# Reshaping an antibody Fv against a DUF6894 family protein

The target is a DUF6894 family protein from Bradyrhizobium: MTRYYFDLIGEVPARDFLGHECSSEMEAREHASFIAHRIGNEHPHFVKPGNQIAVREEGGDAFYQAPIALTSRSGHH

The starting Fv, with each chain numbered sequentially: VH: QVKLVESGGGVVQPGRSLRLSCEASGFTFSDYDMHWVRQAPGKGLEWVAVIGYDGSTKYYADSVKGRFTISRDNSKNTVFMQMDSLRAEDTAVYYCHRQLYPLLFYIDYWGQGTLVTVSS VL: DIQMTQSPSTLSASVGDRVTITCRASQSILSALAWYQQKAGKAPKLLIYKASNLESGVPSRFSGSGSETDFTLTISSLQPDDVATYYCQQAYSGPHTFGQGTKVEIK

A model of the two together, with the target as the first chain:
């Protein structure tokens, strides 16, 4: 398990304080997409070009970004 | 409609313990980090502690570290704070608040708070 | 920790006056700032998020501006209902610290 951090970048950036334990980078990428859709669904005004969840390890550079987006009710992606 | 209801405050002597509870409704509790913030009478707001949405990660302000323990029970939509070795400076109204993990950190909903008074 | 400094500590003004409260961060927080209003005996209420966005139900006489380290809350025409203490909070990097508050009074 490695702790990954999920920073909000774009108009109002914010650094993830707690992070989240993931077993792999692939799991961290999936979690970033999950967070991005949850934020988009809960707060649609964040669904804008450039607003993204950026994934990093502690002290590292971001290696993946997921755009804030609405999840369709059909549940694909 | 989001609701947060704090309880468990009271009047206690220095060195005693209290356990605060915060019951949540109107949202998917297990998706949110939960925080405690306090306000001493006539003073400003001070962040106290946070627990991650799954309960695995906790952080504390230096002023309470080693004395306070935050916990949660996602099956009961409740966050707790065990306050041990209470001091006069812990006298405050205690509020819980939610944060959509990981980042939408501004306090969109406040409960009424619960008053803790620590005095001889 | 990022320190947030508000000024003034207390502000007295007349109904209809333009009121300005400032908040300064000890390091850049980009635009990750919230403003709260707290009336006596009540819990705080979110007014403004992301430095300049009004929360739903907040009167349009409230506005926020600024970025990086210097931020302003403005009440364009002070009303009796605006008597309260106002707090800023940085939302950029934990722990998410508050300013010490600004009490707004009517003359």
């Amino acid at each position: 398990m490695t702790r990954y951090y999920f920073d909000l970048i774009g108009e109002v950036p914010a650094r993830d304080f707690l992070g989240h334990e993931c077993s792999s980078e692939m799991e961290a990428r999936e979690h970033a997409s999950f967070i991005a859709h949850r934020i988009g669904n809960e707060h649609p005004h964040f669904v804008k070009p450039g607003n993204q969840i950026a994934v990093r390890e502690e002290g590292g550079d971001a290696f993946y970004q997921a755009p804030i987006a609405l999840t369709s009710r059909s549940g694909h992606h | 409609q989001v609701k947060l209801v704090e309880s468990g405050g009271g009047v206690v002597q220095p060195g005693r313990s209290l356990r605060l509870s915060c019951e949540a409704s109107g949202f998917t509790f297990s998706d949110y980090d939960m925080h405690w913030v306090r306000q001493a009478p006539g003073k400003g707001l001070e962040w106290v502690a946070v627990i991650g949405y799954d309960g695995s990660t906790k952080y504390y302000a230096d002023s309470v570290k080693g004395r306070f323990t935050i916990s949660r029970d996602n099956s009961k939509n409740t966050v707790f704070m065990q306050m041990d070795s209470l001091r006069a400076e812990d006298t405050a109204v205690y509020y819980c608040h939610r944060q959509l993990y990981p980042l939408l950190f501004y306090i969109d909903y406040w409960g009424q708070g619960t008053l803790v008074t620590v005095s001889s | 920790d990022i320190q947030m400094t508000q000024s003034p500590s207390t502000l007295s003004a007349s109904v209809g006056d333009r009121v300005t409260i400032t908040c300064r961060a000890s390091q850049s927080i980009l635009s990750a700032l919230a403003w709260y209003q707290q009336k006596a005996g009540k819990a705080p209420k979110l007014l403004i998020y992301k430095a300049s966005n009004l929360e739903s139900g907040v009167p349009s006489r409230f506005s926020g501006s600024g970025s990086e380290t210097d931020f302003t809350l403005t009440i364009s025409s002070l009303q009796p209902d605006d008597v309260a203490t106002y707090y800023c909070q940085q939302a950029y990097s934990g722990p998410h610290t508050f300013g010490q508050g600004t009490k707004v009074e009517i003359k």

Every structure and binding effect described here is calculated, and none is measured.

## Round 1: VH Y59->V

VH Y59 in CDR-H2 rests against target F17. What happens when valine takes its place?

Predicted binding is essentially unchanged, so the starting Fv remains the working design. Valine keeps the F17 contact and also reaches target L18, suggesting that this nonpolar loop does not need an aromatic partner here.

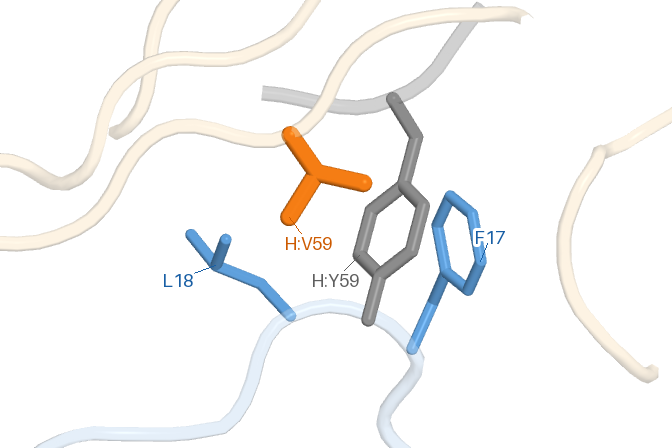
VH Y59->V beside target F17 and L18, with the old side chain gray, the new one orange and target residues blue. Dashes in these pictures mark polar contacts in a single prediction; the text goes by what most predictions agree on, which may be fewer bonds.

## Round 2: VL H96->L

Does a leucine matter at VL H96, a CDR-L3 position with no lasting target contact?

The calculation has no real preference, and histidine stays. Leucine makes no stable contact either. Elsewhere, VH Y106 meets target V12 and VL K50 meets target E11, without evident benefit.

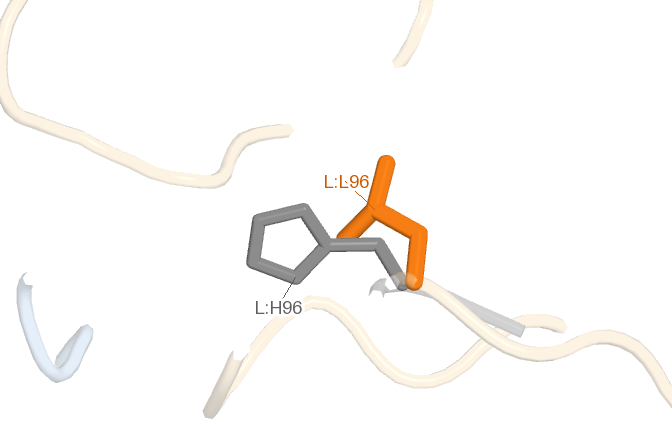
VL H96->L, with no target residue near enough to draw.

## Round 3: VH Y101->G

VH Y101 in CDR-H3 lies against target G19 and I35. What follows if its side chain is removed?

The variant is predicted to bind far more tightly and becomes the working design. Glycine only grazes target E42 and H43, but its neighbors rearrange. VH P102 leaves target F6 and gains R38 and I39, while VH F105 gains target A14. The VH D31 salt bridge to target R38 and the VH Y53 hydrogen bond to target H20 disappear. Removing the bulky ring probably lets the loop settle into a fit that outweighs those losses.

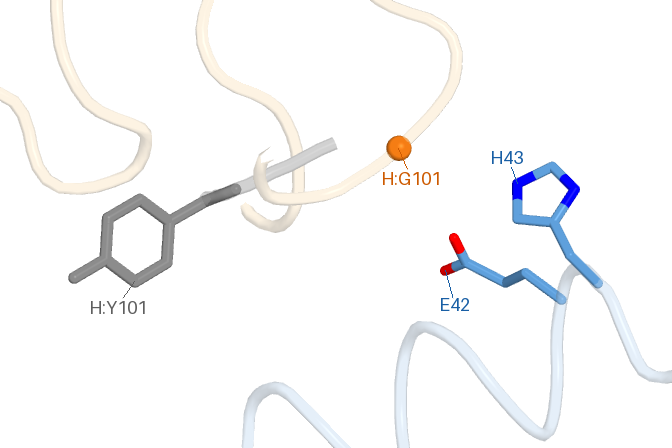
VH Y101->G near target E42 and H43, with the old binder laid onto the new pose.

## Round 4: VH T57->N

In CDR-H2, VH T57 hydrogen-bonds to target R3 and touches target L18. How does asparagine compare?

Predicted binding stays about level, and threonine is retained. Asparagine reproduces both interactions, so its amide seems an adequate substitute for the hydroxyl in this setting.

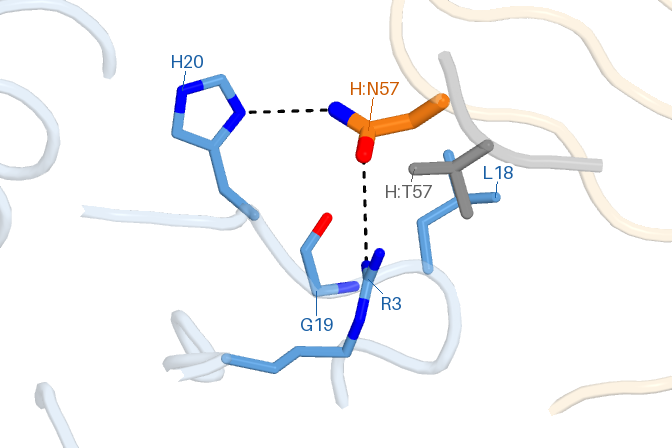
VH T57->N with target R3, L18, G19 and H20.

## Round 5: VL A32->S/N53->T

VL A32 in CDR-L1 brushes target P13, while VL N53 in CDR-L2 has no regular target partner. What do hydroxyl groups at both positions bring?

Predicted binding is improved, and both replacements join the working design. VL S32 hydrogen-bonds to the backbone of target P13, whereas VL T53 remains unengaged. VL Y49 and K50 now contact target H45, the lysine with a hydrogen bond. VL K50 loses a salt bridge to target E11, and VL Y92 loses target A14.

Proline's backbone carbonyl is a natural acceptor for a serine hydroxyl, which may explain the gain, although the paired replacements cannot be credited separately.

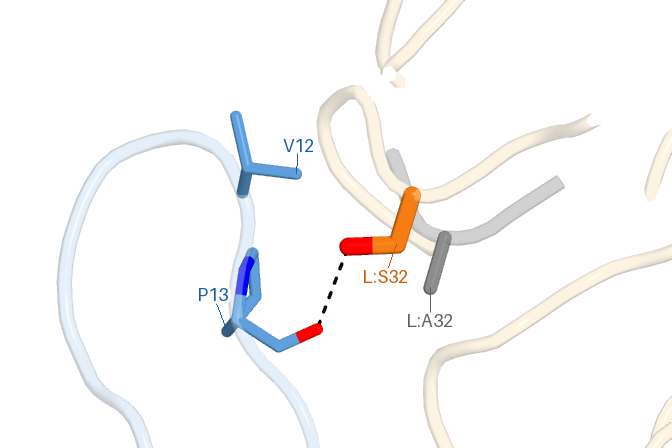
VL A32->S beside target V12 and P13.

## Round 6: VH L104->N

VH L104 in CDR-H3 sits against target H43 and F46. How does a polar side chain of similar size fare there?

It is strongly disfavored by the calculation, and leucine stays. Asparagine holds no persistent contact, and the binding pose moves. VH D31 regains its salt bridge with target R38, but VH L100 loses target H43 and VH P102 loses R38. The target's rings apparently need a nonpolar surface that an amide cannot supply.

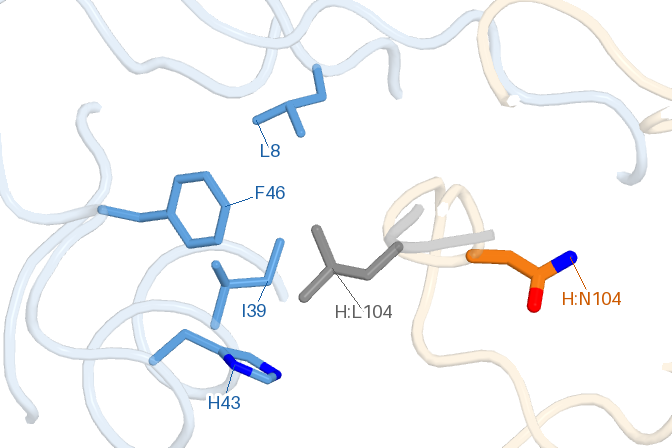
VH L104->N with target L8, I39, H43 and F46.

## Round 7: VH L100->F/L103->T

Within CDR-H3, VH L100 touches target H43 and hydrogen-bonds to it through its own backbone, while VH L103 covers target F6, D7, L8 and D16. What if the first grows and the second shrinks?

This design is predicted to bind much more weakly and is dropped. In an altered pose, phenylalanine lies on the target helix at F34, I35 and R38, and threonine merely skims target A14 and I39. Losing leucine's cover of the target strand could be costly, as could accommodating the new ring.

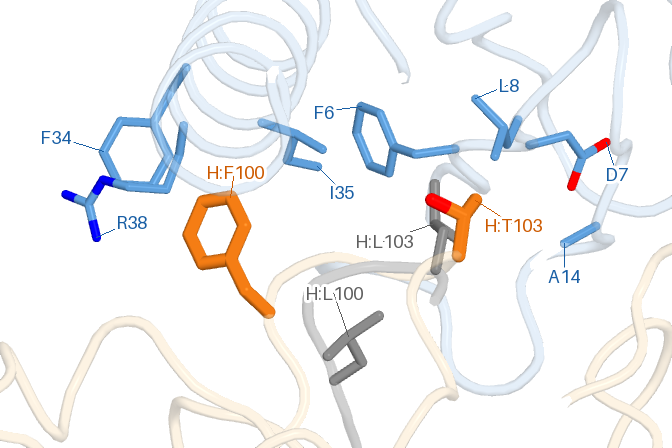
VH L100->F/L103->T with target F6, D7, L8, A14, F34, I35 and R38.

## Round 8: VH T57->N / VL H96->L

VH T57 still engages target R3 and L18, and VL H96 by now touches target F17. What happens when these previously neutral replacements arrive together?

The pair is favored by the calculation and carried forward. VH N57 keeps threonine's contacts and adds a hydrogen bond to the backbone of target G19, while VL L96 lies against F17. VL Y92 recovers target A14, and VL Y49 loses target H45.

The amide's longer reach and leucine's nonpolar surface may both help. Because the working design has changed since each was tried alone, the gain could reflect either cooperation or their new surroundings.

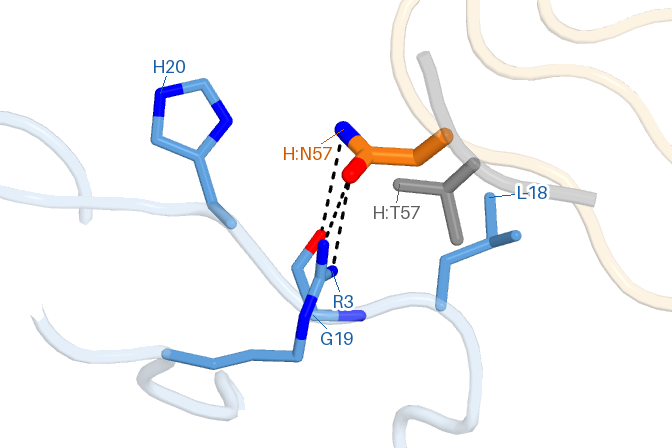
VH T57->N beside target R3, L18, G19 and H20.

## Round 9: VH G101->S/F105->Y

In CDR-H3, VH G101 has no settled contact, and VH F105 rests on target A14 and F17. Does giving each position a hydroxyl change anything?

Predicted binding is about the same, and neither replacement is kept. Serine hydrogen-bonds to target E42 and H43. Tyrosine preserves the ring's contacts and bonds to the backbone of target R15, while VH P102 loses target I39. The new bonds may only repay that loss and the cost of taking polar groups out of water.

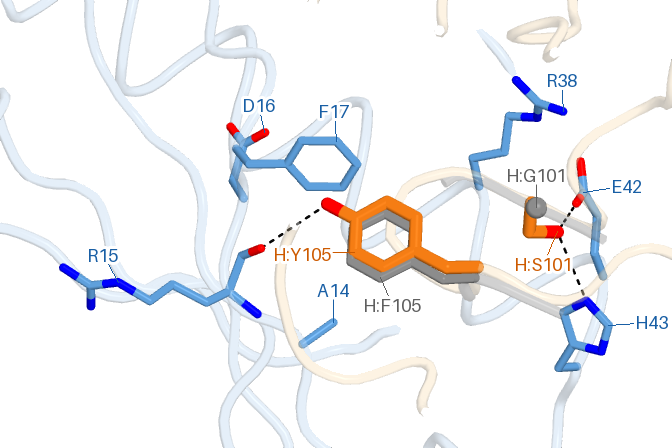
VH G101->S/F105->Y with target A14, R15, D16, F17, R38, E42 and H43.

## Round 10: VL K50->E/S93->V

VL K50 in CDR-L2 lies along target V12 and F46 and hydrogen-bonds to H45. VL S93 in CDR-L3 lightly touches target R15 and F17. What comes of reversing the first residue's charge and making the second nonpolar?

The calculation finds little difference, so the working design stands. Glutamate keeps the same partners, including the H45 hydrogen bond, and valine leans on R15. The sign of the charge at VL 50 seems secondary, unless the replacements offset each other.

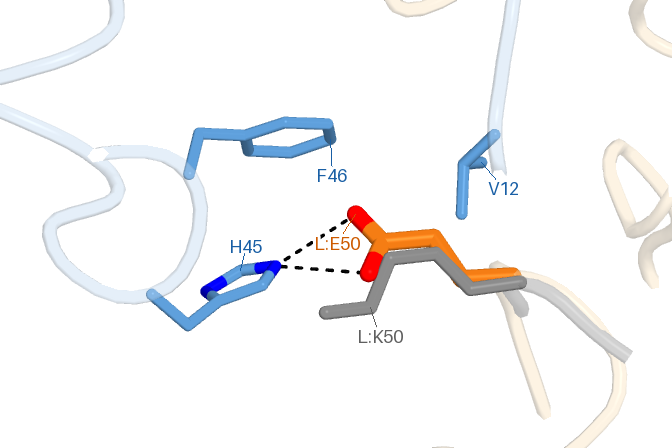
VL K50->E with target V12, H45 and F46.

## Round 11: VH F105->Y

What does tyrosine do by itself at VH F105, where the ring meets target A14 and F17?

Predicted binding is effectively unchanged, and phenylalanine remains. Tyrosine again keeps both contacts and bonds to the backbone of target R15. The shared ring probably does the useful work, with the hydroxyl adding little.

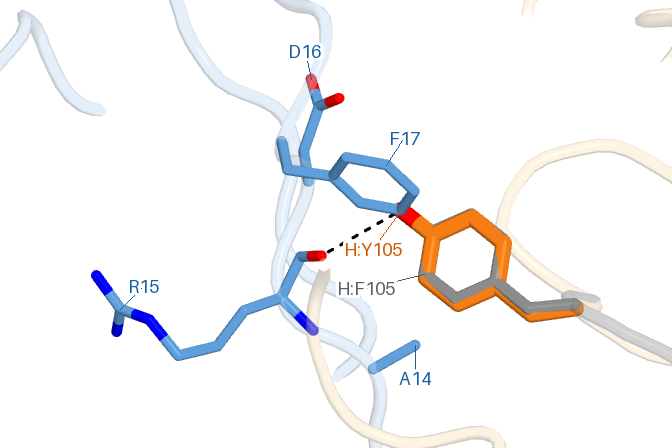
VH F105->Y with target A14, R15, D16 and F17.

## Round 12: VH Y59->N/L103->F

VH Y59 touches target F17, and VH L103 fits against target F6, L8 and D16. How do an amide and an aromatic ring serve in their respective places?

Predicted binding is sharply reduced, and the pair is discarded. Yet asparagine still touches F17 and bonds to its backbone, while phenylalanine keeps leucine's partners and adds target I35. VL Y92 loses target A14, but the contacts hardly explain so large a drop. Crowding at VH 103 or unwelcome polarity at VH 59 is possible.

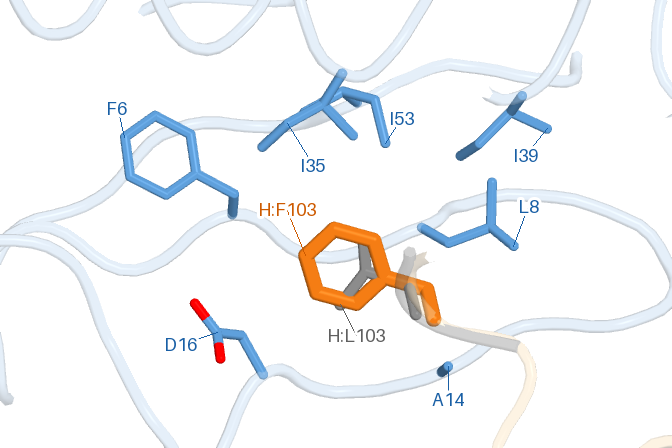
VH L103->F with target F6, L8, A14, D16, I35, I39 and I53.

## Round 13: VH Y59->L / VL S31->R

VH Y59 borders target F17, and VL S31 in CDR-L1 shares a backbone-to-backbone hydrogen bond with target E11. Do leucine and arginine shift the balance?

The calculation rates the two designs about equally, and the working design is retained. Leucine maintains the F17 contact. Arginine preserves the backbone bond and lies against E11 without forming a salt bridge, so its positive charge may offer little.

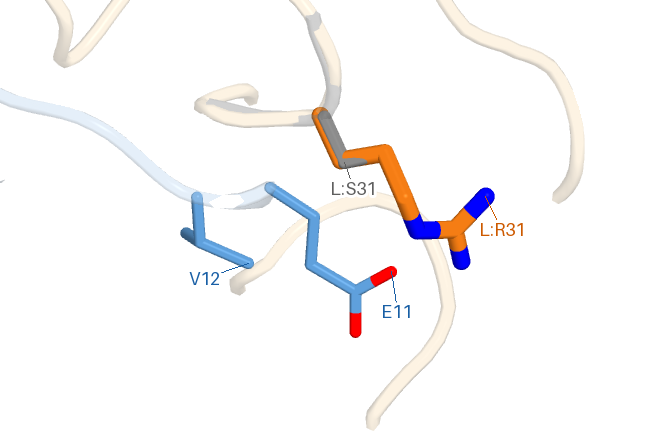
VL S31->R beside target E11 and V12.

## Round 14: VH Y106->H / VL G94->D

VH Y106 in CDR-H3 just reaches target V12, and VL G94 in CDR-L3 just reaches target F17. What is the effect of histidine and aspartate here?

The pair is heavily disfavored by the calculation and is set aside. No reliable pose emerges, so there are no new contacts to interpret. Aspartate might put charge beside the nonpolar F17 or strain a loop that needs glycine, but losing the tyrosine could also be responsible.

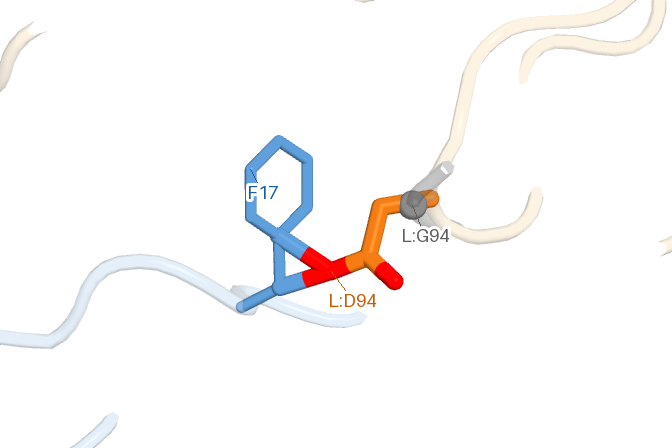
VL G94->D with target F17.

## Round 15: VH F105->G

The ring of VH F105 contacts target A14 and F17. What happens with no side chain there?

Much weaker binding is predicted, so phenylalanine is kept. Glycine has no lasting hold on the target, VH L100 loses target H43, and VH P102 loses target R38 and I39. New contacts from VH Y32 and Y53 do not compensate. Since tyrosine is tolerated, a ring here probably both covers the target and braces CDR-H3.

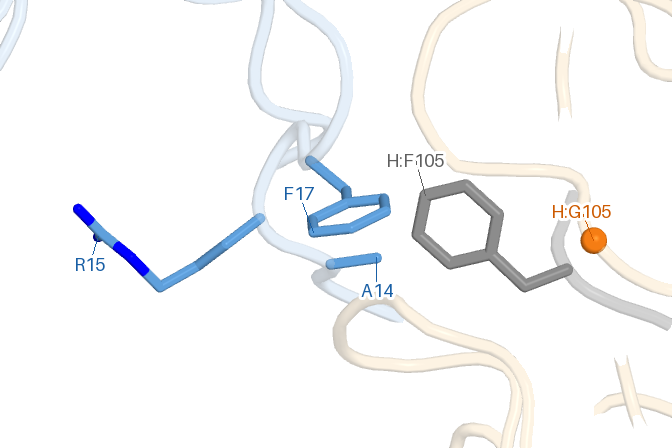
VH F105->G with target A14, R15 and F17.

## Round 16: VH P102->V / VL A91->I

VH P102 in CDR-H3 sits on target R38 and I39, while VL A91 in CDR-L3 grazes target P13 and A14. How does the interface respond to branched side chains at both?

Predicted binding is greatly reduced, and neither is adopted. Valine contacts target F6 and D16 instead, and isoleucine only brushes target V12, P13 and A14. VH L100 loses target H43, VL S31 its bond to target E11, and VL K50 its contact with target F46. Lost proline rigidity or added bulk at VL 91 could drive this rearrangement.

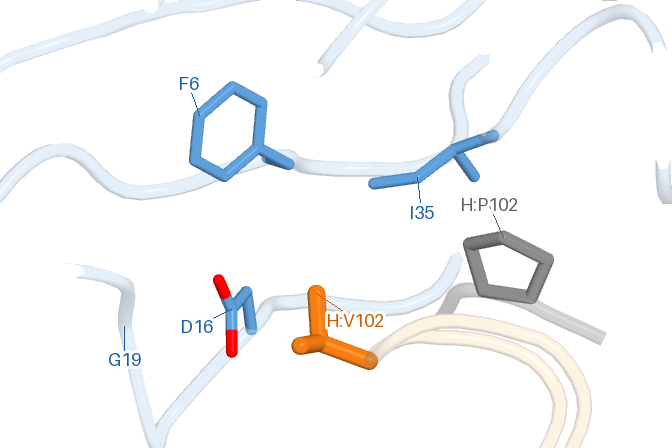
VH P102->V with target F6, D16, G19 and I35, the old binder laid onto the new pose.

## Round 17: VH Y59->F / VL L30->I

VH Y59 meets target F17, and VL L30 in CDR-L1 meets target P13. Does removing a hydroxyl from one and moving a branch in the other matter?

Predicted binding scarcely moves, and the working design stays. Both contacts survive, although VL S31 loses its backbone bond to target E11. Similar nonpolar surfaces appear to suffice at these positions.

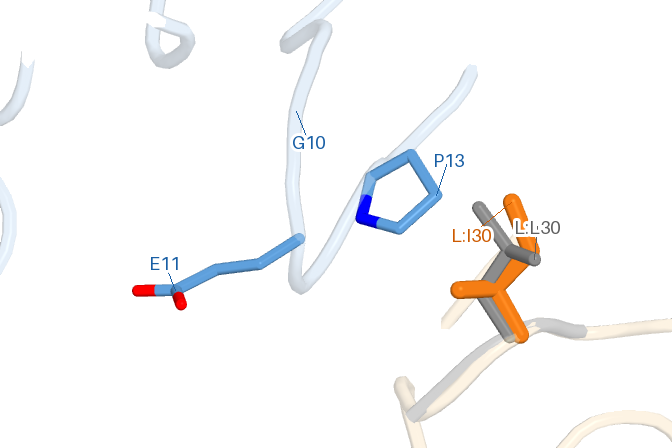
VL L30->I with target G10, E11 and P13.

## The resulting design and what the target wants

The best design overall carries VH T57->N/Y101->G and VL A32->S/N53->T/H96->L, and is predicted to bind far more tightly than the starting Fv.

Its sequence: VH: QVKLVESGGGVVQPGRSLRLSCEASGFTFSDYDMHWVRQAPGKGLEWVAVIGYDGSNKYYADSVKGRFTISRDNSKNTVFMQMDSLRAEDTAVYYCHRQLGPLLFYIDYWGQGTLVTVSS VL: DIQMTQSPSTLSASVGDRVTITCRASQSILSSLAWYQQKAGKAPKLLIYKASTLESGVPSRFSGSGSETDFTLTISSLQPDDVATYYCQQAYSGPLTFGQGTKVEIK

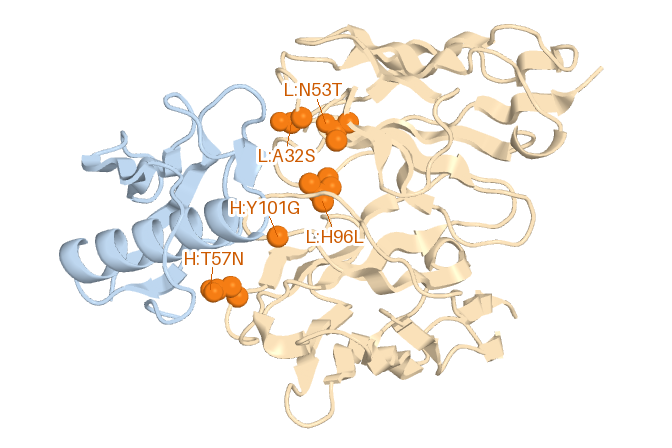
The final complex, with the target pale blue, the binder pale orange and side chains that differ from the start as orange spheres.

The predictions favor a largely nonpolar CDR-H3 with a small residue at VH 101, where glycine gives the clearest gain and serine appears tolerated. Around it, they favor VH L100 on target H43, VH P102 on target R38 and I39, VH L103 on target F6, L8 and D16, VH L104 on target H43 and F46, and an aromatic VH 105 on target A14 and F17. The evidence is direct for VH 104 and 105, whereas VH 100, 102 and 103 are changed only in pairs.

Target F17 is surrounded by VH W47, V50 and Y59 and VL L96, with several hydrophobic side chains acceptable at VH 59. The favored pairs also place small polar residues within reach of the target backbone: asparagine at VH 57 for G19, and serine at VL 32 for P13.

The calculations argue against tyrosine at VH 101, an amide at VH 104 and removal of the VH 105 ring. They also disfavor the combinations VH L100->F/L103->T, VH Y59->N/L103->F, VH Y106->H / VL G94->D and VH P102->V / VL A91->I. Extra hydrogen bonds do not reliably improve predicted binding, so preserving the fit of CDR-H3 comes first.